Interviewer: The target is a Bacillales protein annotated as bacteriocin-protection, YdeI or OmpD-associated, possibly a single domain: MKFSRMVKLDDIYIIVGLKQQTVRKKSTASSQRVKDYIDDIPKIEEDLADVPKELAFYQSLTSGYKKDWARYVYSAKQEATREKRRQEMKEILSLGFKTKELYRQGK

The starting design is a 66-residue minibinder: SEEERYERITITMARLIVRAARRPDDAQTRETVRDEAMDSFDDPEIAKEALPILWELLEEVKRRLQ

Modelled complex:
């Protein structure tokens, strides 16, 4: 395990270093205050109670995807915006996409 | 610190690329790597920004491994 990791990491660090600046720049711009929205996941499940297939799909997602949807809906400060985002979420989950970004790419 | 955060991002990218480079180049592998990325970075937003770059880097790494 040790020697296999070392052989690959040197090459990968060189390649990652050439591109890392873009990731660092975006992360700095978006990395002010981080709320993880874990406590909003049960609210998402309540929001999906009327769409059981979409609820089951959501529940099958790993933690990162669940938090991403919770952030999308509950980072909105206005209830009208949250309701709009809930409807978008239901549509996207009904089509089997794990994120809004994947849905936009699949169009 | 900010430097430590950037080091963690670099290491996370490297680990994801190494694992993906050892697997078949197919849609199931791509989905698995995306799932791992979403769980591996501190913030899913970082994962979403990193994934296009990860795909470019993975292609480069596979060329070097041939």

What does the site look like?

Designer: Binder helices 1 and 3 lie against a target helix bearing Ile12, Tyr13, Val16, Lys19 and Gln20. Binder helix 2 meets a second patch around target Thr62, Gly64, Tyr65 and Lys98. All structures and binding effects here come from computation, not measurement.

Interviewer: Binder Asp43 forms a salt bridge with target Arg71, and binder Leu57 rests against target Ile15, Val16 and Lys19. Can Asp43→Tyr with Leu57→Thr be regarded as beneficial?

Designer: Yes, it is predicted to be beneficial. Tyr43, in a binder loop, lies against target Asp36, while binder Thr57 keeps target Ile15 and Lys19. Binder Glu60 gains a salt bridge to that lysine. Removing a negative charge near target Asp36 may help, though neither substitution is isolated. This becomes the parent, the best design so far, on which further substitutions are made.

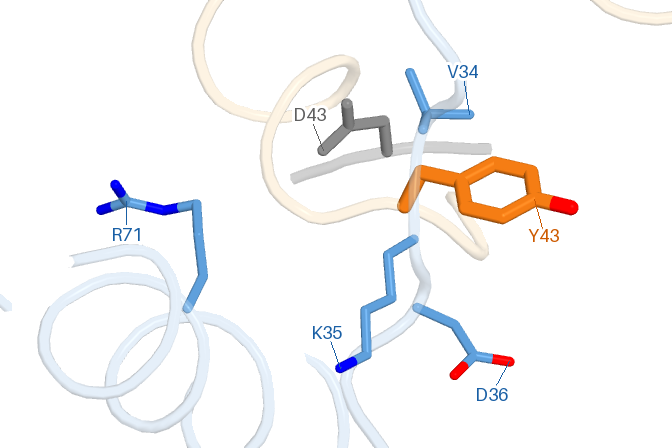
Binder Asp43→Tyr, with the old side chain gray, the new one orange, and target Val34, Lys35, Asp36 and Arg71 blue. Only one of the repeated predictions is pictured each time, with dashes for its possible hydrogen bonds; only those that persist from model to model count as bonds in the text.

Interviewer: Binder Glu2 grazes target Arg24, and binder Glu45 contacts target Arg71. Does a design with Glu2→Gln and Glu45→Gln bind better or worse than the parent?

Designer: Far worse; predicted binding drops sharply. The binder sits differently, and neither glutamine holds a contact. Losing two acids near arginines may matter, but the contacts don't establish why.

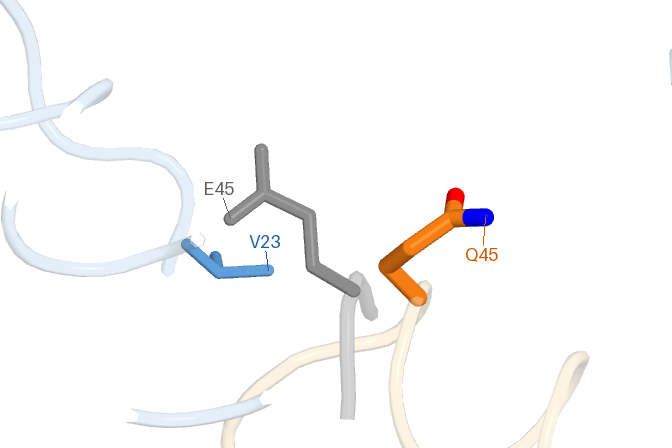
Binder Glu45→Gln, shown with target Val23.

Interviewer: Binder Ala14 sits against target Ile12 and Tyr13, and binder Arg34 against target Leu102. Do Ala14→Glu and Arg34→Lys damage the interface?

Designer: Yes, predicted binding suffers badly, and no reliable complex emerges. A charged glutamate probably fits poorly in alanine's tight hydrophobic spot, although the lysine could contribute.

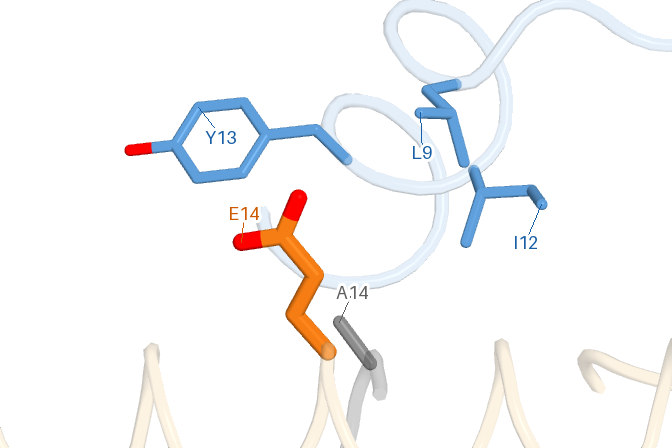
Binder Ala14→Glu, with target Leu9, Ile12 and Tyr13.

Interviewer: Binder Val18 only brushes target Leu9 and Ile12, while binder Glu45 contacts target Arg71. Is Val18→Gln with Glu45→Leu enhancing, neutral or detrimental?

Designer: Enhancing, by prediction, and both substitutions enter the parent. Binder Gln18 packs against target Leu9 and Ile12 and hydrogen-bonds to the backbone of target Val7. Binder Leu45 lies along target Arg33 and Arg71. Glutamine's longer reach and leucine's fit against the arginines' carbon stems could both help.

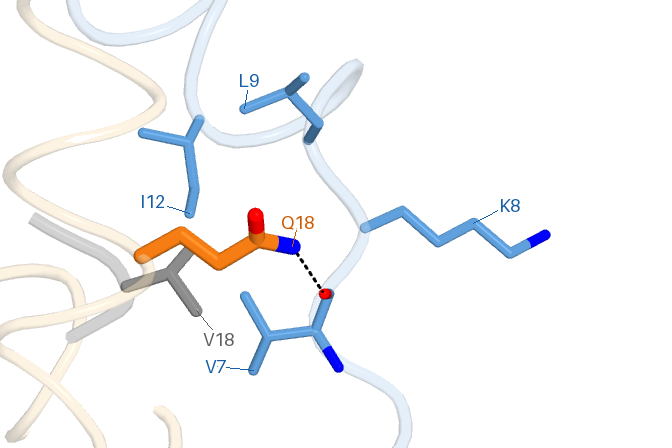
Binder Val18→Gln, with target Val7, Lys8, Leu9 and Ile12.

Interviewer: Binder Glu3 pairs with target Arg24, binder Tyr6 covers target Gln20 and Arg24, and binder Leu45 meets target Arg33 and Arg71. Are Glu3→Arg, Tyr6→Leu and Leu45→Phe likely to hurt?

Designer: Yes, they are expected to hurt. Binder Leu6 keeps both neighbors, but Arg3 loses the salt bridge, and Phe45 trades target Arg33 for Ser30. Reversing a charge beside an arginine is one plausible cost.

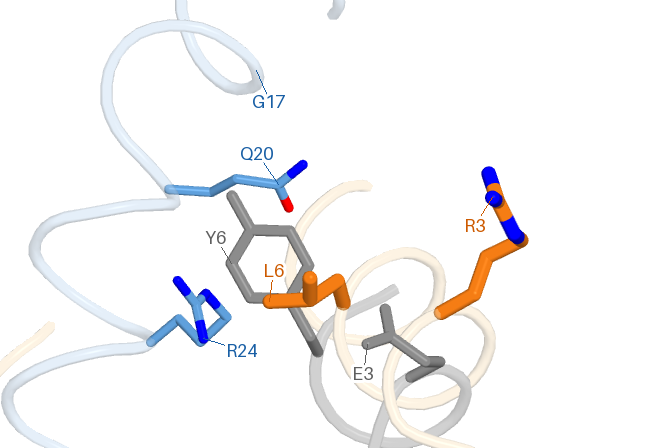
Binder Tyr6→Leu and Glu3→Arg, with target Gly17, Gln20 and Arg24.

Interviewer: Binder Asp39 hydrogen-bonds to target Thr62 and the Gly64 backbone. Binder Ile53 contacts target Lys19, Gln20 and Val23, and binder Glu60 pairs with that lysine. Do Asp39→Glu, Ile53→Leu and Glu60→Pro tend to improve or spoil binding?

Designer: They tend to spoil it in the predictions. Binder Glu39 adds a bond to the target Ser63 backbone, but Leu53 keeps only target Val23. Binder Pro60 gives up the salt bridge and probably distorts helix 3.

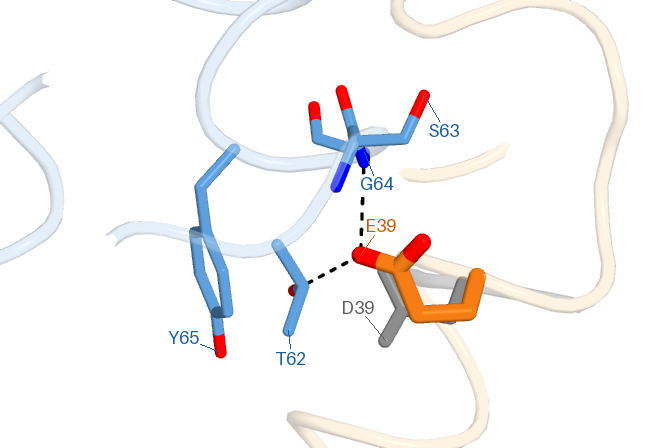
Binder Asp39→Glu, with target Thr62, Ser63, Gly64 and Tyr65.

Interviewer: Binder Thr10 touches target Tyr13 and Val16 and hydrogen-bonds to target Gln20. Can Thr10→Lys, with Asp39→Glu beside target Thr62 and Gly64, be considered beneficial?

Designer: No, it is predicted to be detrimental. Binder Glu39 again reaches target Ser63, while Lys10 touches target Val16 and Gly17 but loses target Tyr13 and Gln20. A short polar side chain probably suits that spot better.

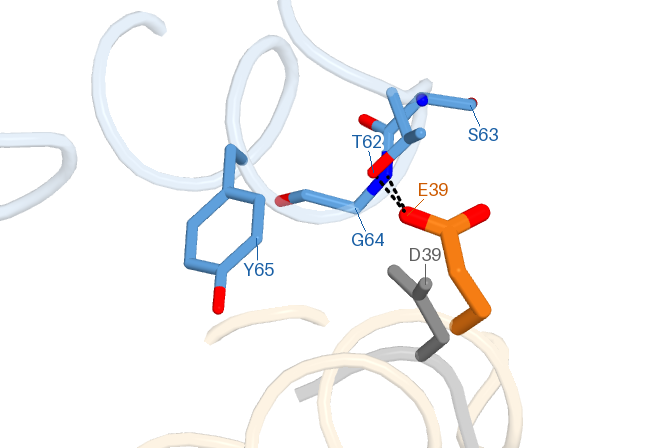
Binder Asp39→Glu beside target Thr62 through Tyr65.

Interviewer: Binder Arg34 leans on target Leu102, and binder Glu60 pairs with target Lys19. Is binding better or worse with Arg34→Val and Glu60→Ala?

Designer: Much worse, as modelled, with no dependable placement of the binder. Both replacements may be too short to reach the old partners.

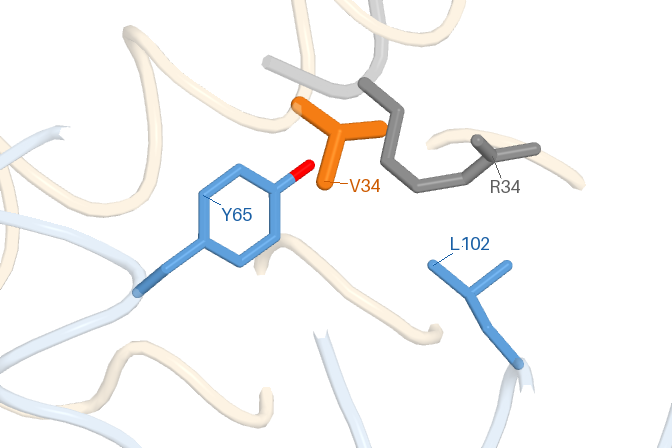
Binder Arg34→Val, with target Tyr65 and Leu102.

Interviewer: Binder Glu2 now touches target Thr28, and binder Glu56 touches target Lys19. Do Glu2→Tyr and Glu56→Leu damage the interface?

Designer: Yes, computed binding suffers greatly. The binder shifts, with its Tyr2 on target Gln20 and its Leu56 lacking a stable partner. Removing an acid near target Lys19 may contribute.

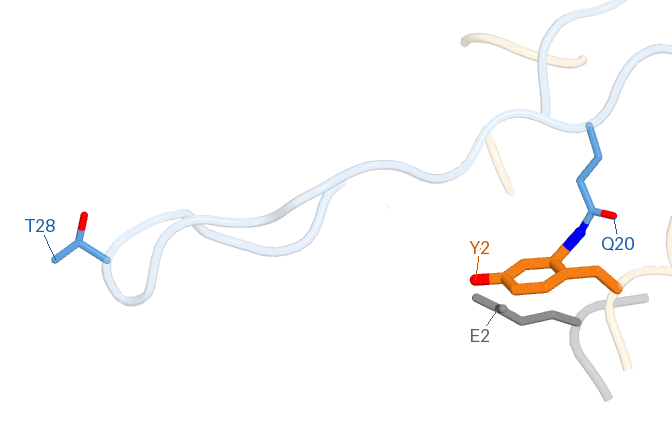
Binder Glu2→Tyr, with target Gln20 and Thr28.

Interviewer: Binder Asp39 holds target Thr62 and Gly64, and binder Ile53 spans target Lys19, Gln20 and Val23. How would you classify Asp39→Ser with Ile53→Val?

Designer: Strongly detrimental to predicted affinity. Binder Ser39 keeps only target Thr62, and binder Val53 only target Lys19. Shortening both side chains seems to loosen both patches.

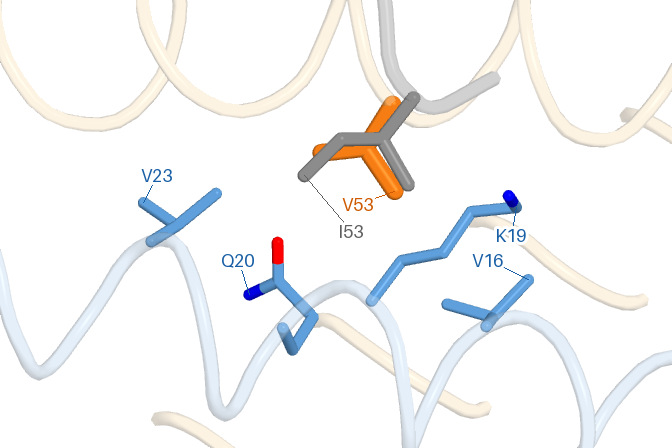
Binder Ile53→Val, with target Val16, Lys19, Gln20 and Val23.

Interviewer: Binder Glu2 contacts target Thr28, and binder Glu7 skims target Tyr13. Are Glu2→Asp and Glu7→Asp likely to hurt?

Designer: Yes, they hurt the modelled interaction. The aspartates only graze target Val34 and Tyr13, respectively, and binder Lys48 loses its salt bridge to target Asp68. Charge is unchanged, so aspartate's shorter reach or weaker helix preference may be responsible.

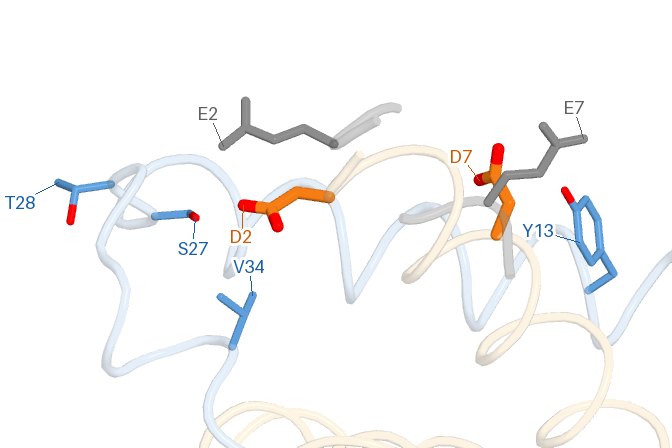
Binder Glu2→Asp and Glu7→Asp, with target Tyr13, Ser27, Thr28 and Val34.

Interviewer: Binder Tyr43 now lies along target Arg33 through Asp36. Does Tyr43→Asp, with Asp39→Glu at the contact with target Thr62 and Gly64, improve or spoil binding?

Designer: It is predicted to spoil it severely, leaving no trustworthy complex. Aspartate would remove the ring's broad packing and return negative charge near target Asp36, a likely but unisolated cause.

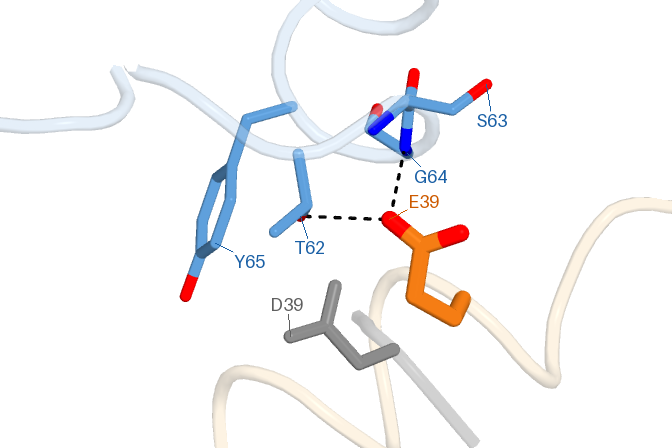
Binder Asp39→Glu near target Thr62 through Tyr65.

Interviewer: Binder Ile11 contacts target Tyr13, and binder Pro44 nestles among target Asp36, Lys67, Asp68 and Arg71. Can Ile11→Leu with Pro44→His be regarded as beneficial?

Designer: No, it is computed to be highly detrimental, and the binder's position becomes uncertain. Compact, rigid proline probably fits that crowded start of helix 3 better than histidine.

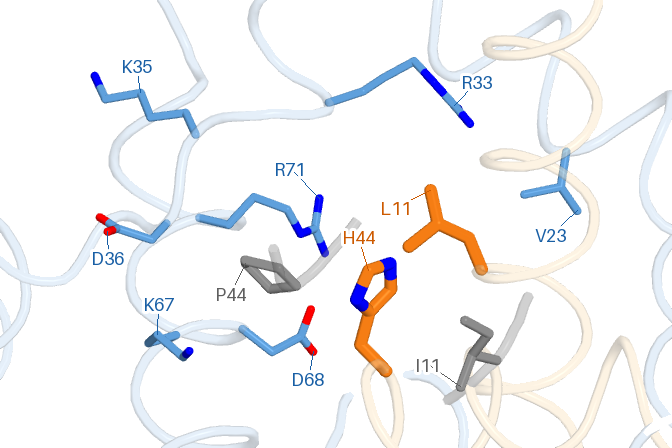
Binder Pro44→His and Ile11→Leu, with target residues including Asp36, Lys67, Asp68 and Arg71.

Interviewer: Binder Asp35 hydrogen-bonds to target Tyr65 and pairs with target Lys98. Does Asp35→Phe, with Pro44→Lys in that same crowded spot, bind better or worse?

Designer: Far worse by prediction, again without a credible arrangement. Phenylalanine can make neither polar interaction, and lysine may be repelled by target Lys67 and Arg71.

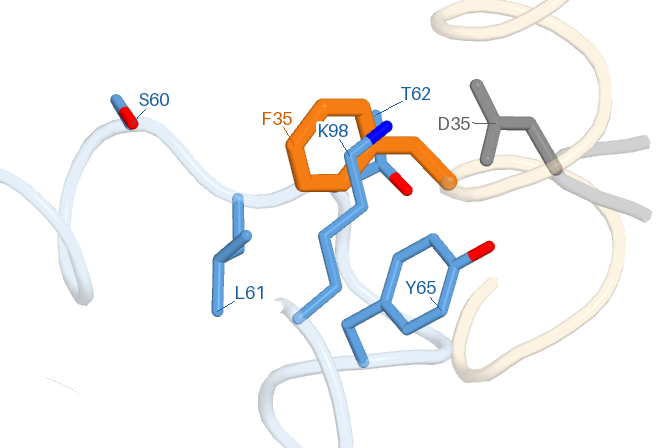
Binder Asp35→Phe, with target residues including Thr62, Tyr65 and Lys98.

Interviewer: Binder Glu2 meets target Thr28, and binder Asp39 bonds to target Thr62 and Gly64. Do Glu2→Leu and Asp39→Glu damage the interface?

Designer: Yes, binding is expected to suffer. Binder Leu2 makes no lasting contact, and Glu39 merely rests on target Thr62. The missing hydrogen bonds may matter, and glutamate's bonding appears to depend on the accompanying substitutions.

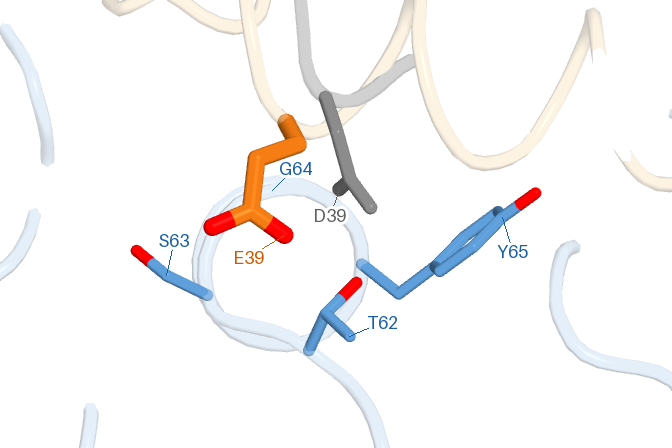
Binder Asp39→Glu alongside target Thr62 through Tyr65.

Interviewer: Binder Tyr6 covers target Gln20 and Arg24, and binder Asp42 bonds through its backbone to target Lys67. Is Tyr6→Ala with Asp42→Gln enhancing, neutral or detrimental?

Designer: Neutral, as predicted, so the parent stays. Binder Gln42 keeps the backbone bond, which needs no particular side chain. Binder Ala6 hardly reaches its neighbors, but a new salt bridge from binder Glu2 to target Arg24 may compensate.

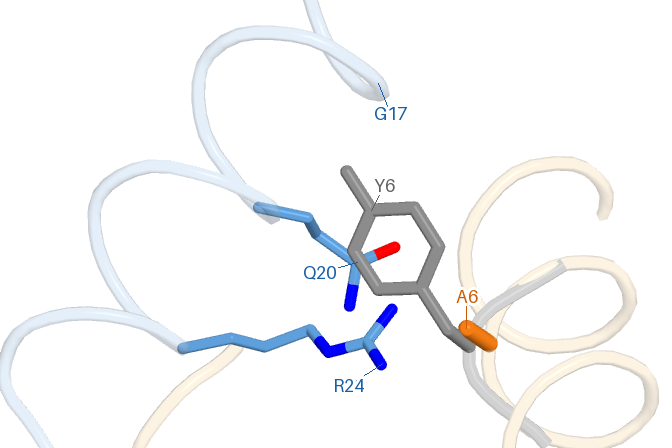
Binder Tyr6→Ala, with target Gly17, Gln20 and Arg24.

Interviewer: Binder Arg5 touches target Val34, binder Arg34 touches target Leu102, and binder Glu49 pairs with target Arg33. Are Arg5→Val, Arg34→Val and Glu49→Arg likely to hurt?

Designer: Yes, predicted binding falls steeply. Binder Val5 loses contact, while binder Val34 and Arg49 only brush target Tyr65 and Ser27, respectively. Binder Leu45 and Ile46 also leave target Arg33, perhaps because the charge reversal pushes it away.

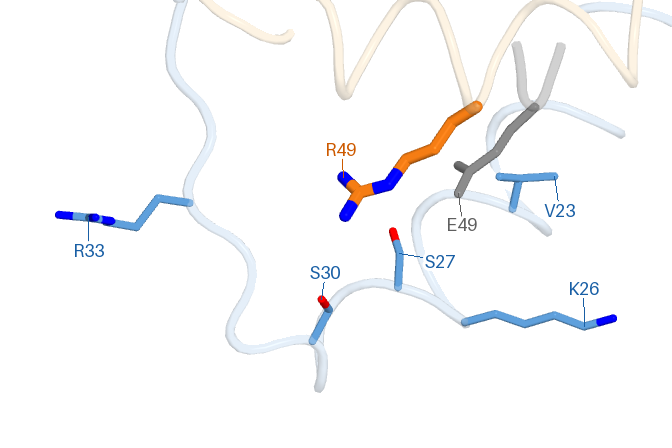
Binder Glu49→Arg, with target Val23, Lys26, Ser27, Ser30 and Arg33.

Interviewer: Binder Asp39 bonds to target Thr62 and Gly64, binder Trp55 has no consistent partner, and binder Arg64 touches target Phe3. Do Asp39→Glu, Trp55→Tyr and Arg64→Tyr improve or spoil binding?

Designer: They improve predicted binding, and all three enter the parent. Binder Glu39 bonds to target Thr62 and the Ser63 and Gly64 backbones, while binder Tyr55 stays unengaged. Binder Tyr64 packs against target Arg5 and Val7 and makes a backbone hydrogen bond to that arginine. This added packing may be important, since earlier designs with Glu39 fared worse, but the credit can't be divided.

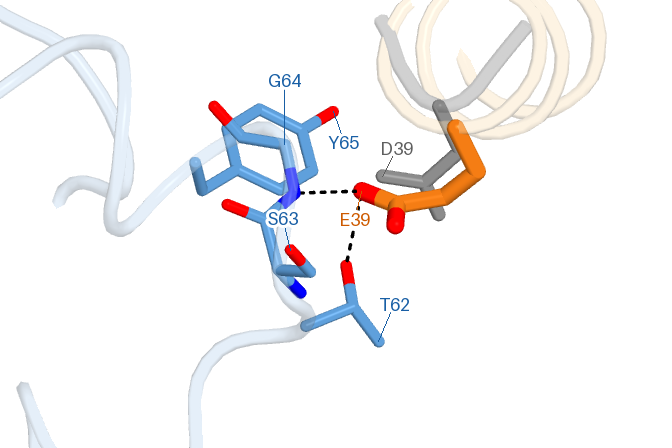
Binder Asp39→Glu, shown with target Thr62 through Tyr65.

Interviewer: Binder Ile17 rests on target Ile12, and binder Asp35 holds target Tyr65 and Lys98. Can Ile17→Thr with Asp35→Gly be considered beneficial?

Designer: No, it is predicted to be very detrimental, with no convincing complex. Threonine probably weakens hydrophobic packing, while glycine removes both polar interactions and may destabilize helix 2.

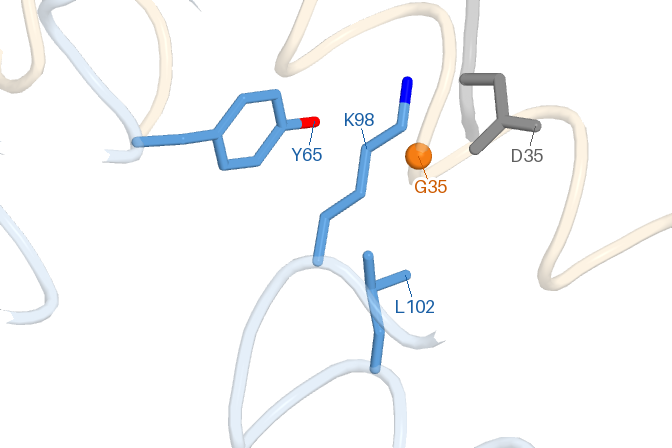
Binder Asp35→Gly, with target Tyr65, Lys98 and Leu102.

Interviewer: Which design comes out best overall?

Designer: The one carrying Val18→Gln, Asp39→Glu, Asp43→Tyr, Glu45→Leu, Trp55→Tyr, Leu57→Thr and Arg64→Tyr. Its interface is confidently modelled, and it is predicted to bind far better than the start. Its sequence is: SEEERYERITITMARLIQRAARRPDDAQTRETVRDEAMESFDYPLIAKEALPILYETLEEVKRYLQ

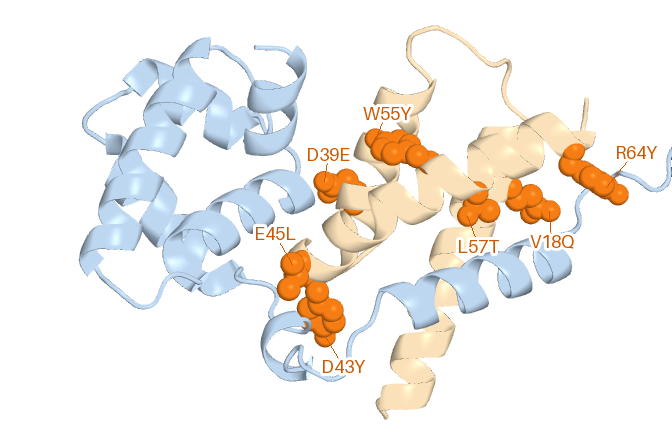
The whole final complex, with the target pale blue, the binder pale orange and side chains that differ from the start as orange spheres.

Interviewer: What does this target want from a binder?

Designer: Substitutions come in groups here, so individual preferences are inferences. On binder helix 1, the predictions favor small Ala14 and hydrophobic Ile11 and Ile17 against target Leu9, Ile12 and Tyr13, with longer Gln18 alongside and short, polar Thr10 bonding to target Gln20.

On binder helix 2, they favor long Arg34 against target Leu102, an acid at 35 for target Tyr65 and Lys98, and an acid at 39 for target Thr62 and the nearby backbone.

Further along the binder, they favor aromatic Tyr43, compact Pro44, aliphatic Leu45 and acidic Glu49 around target Arg33 through Asp36. Binder Lys48 pairs with target Asp68 and Glu101, binder Ile53 and acids at 56 and 60 surround target Lys19, and binder Tyr64 covers target Arg5 and Val7. Binder positions 6, 42 and 55 appear more tolerant.

The predictions disfavor long charged residues at binder positions 10, 14 and 44, reversed charges facing target arginines, shortened anchoring side chains, and proline or glycine in mid-helix. Every design replacing binder Glu2 also fares worse, though its light contacts don't explain why.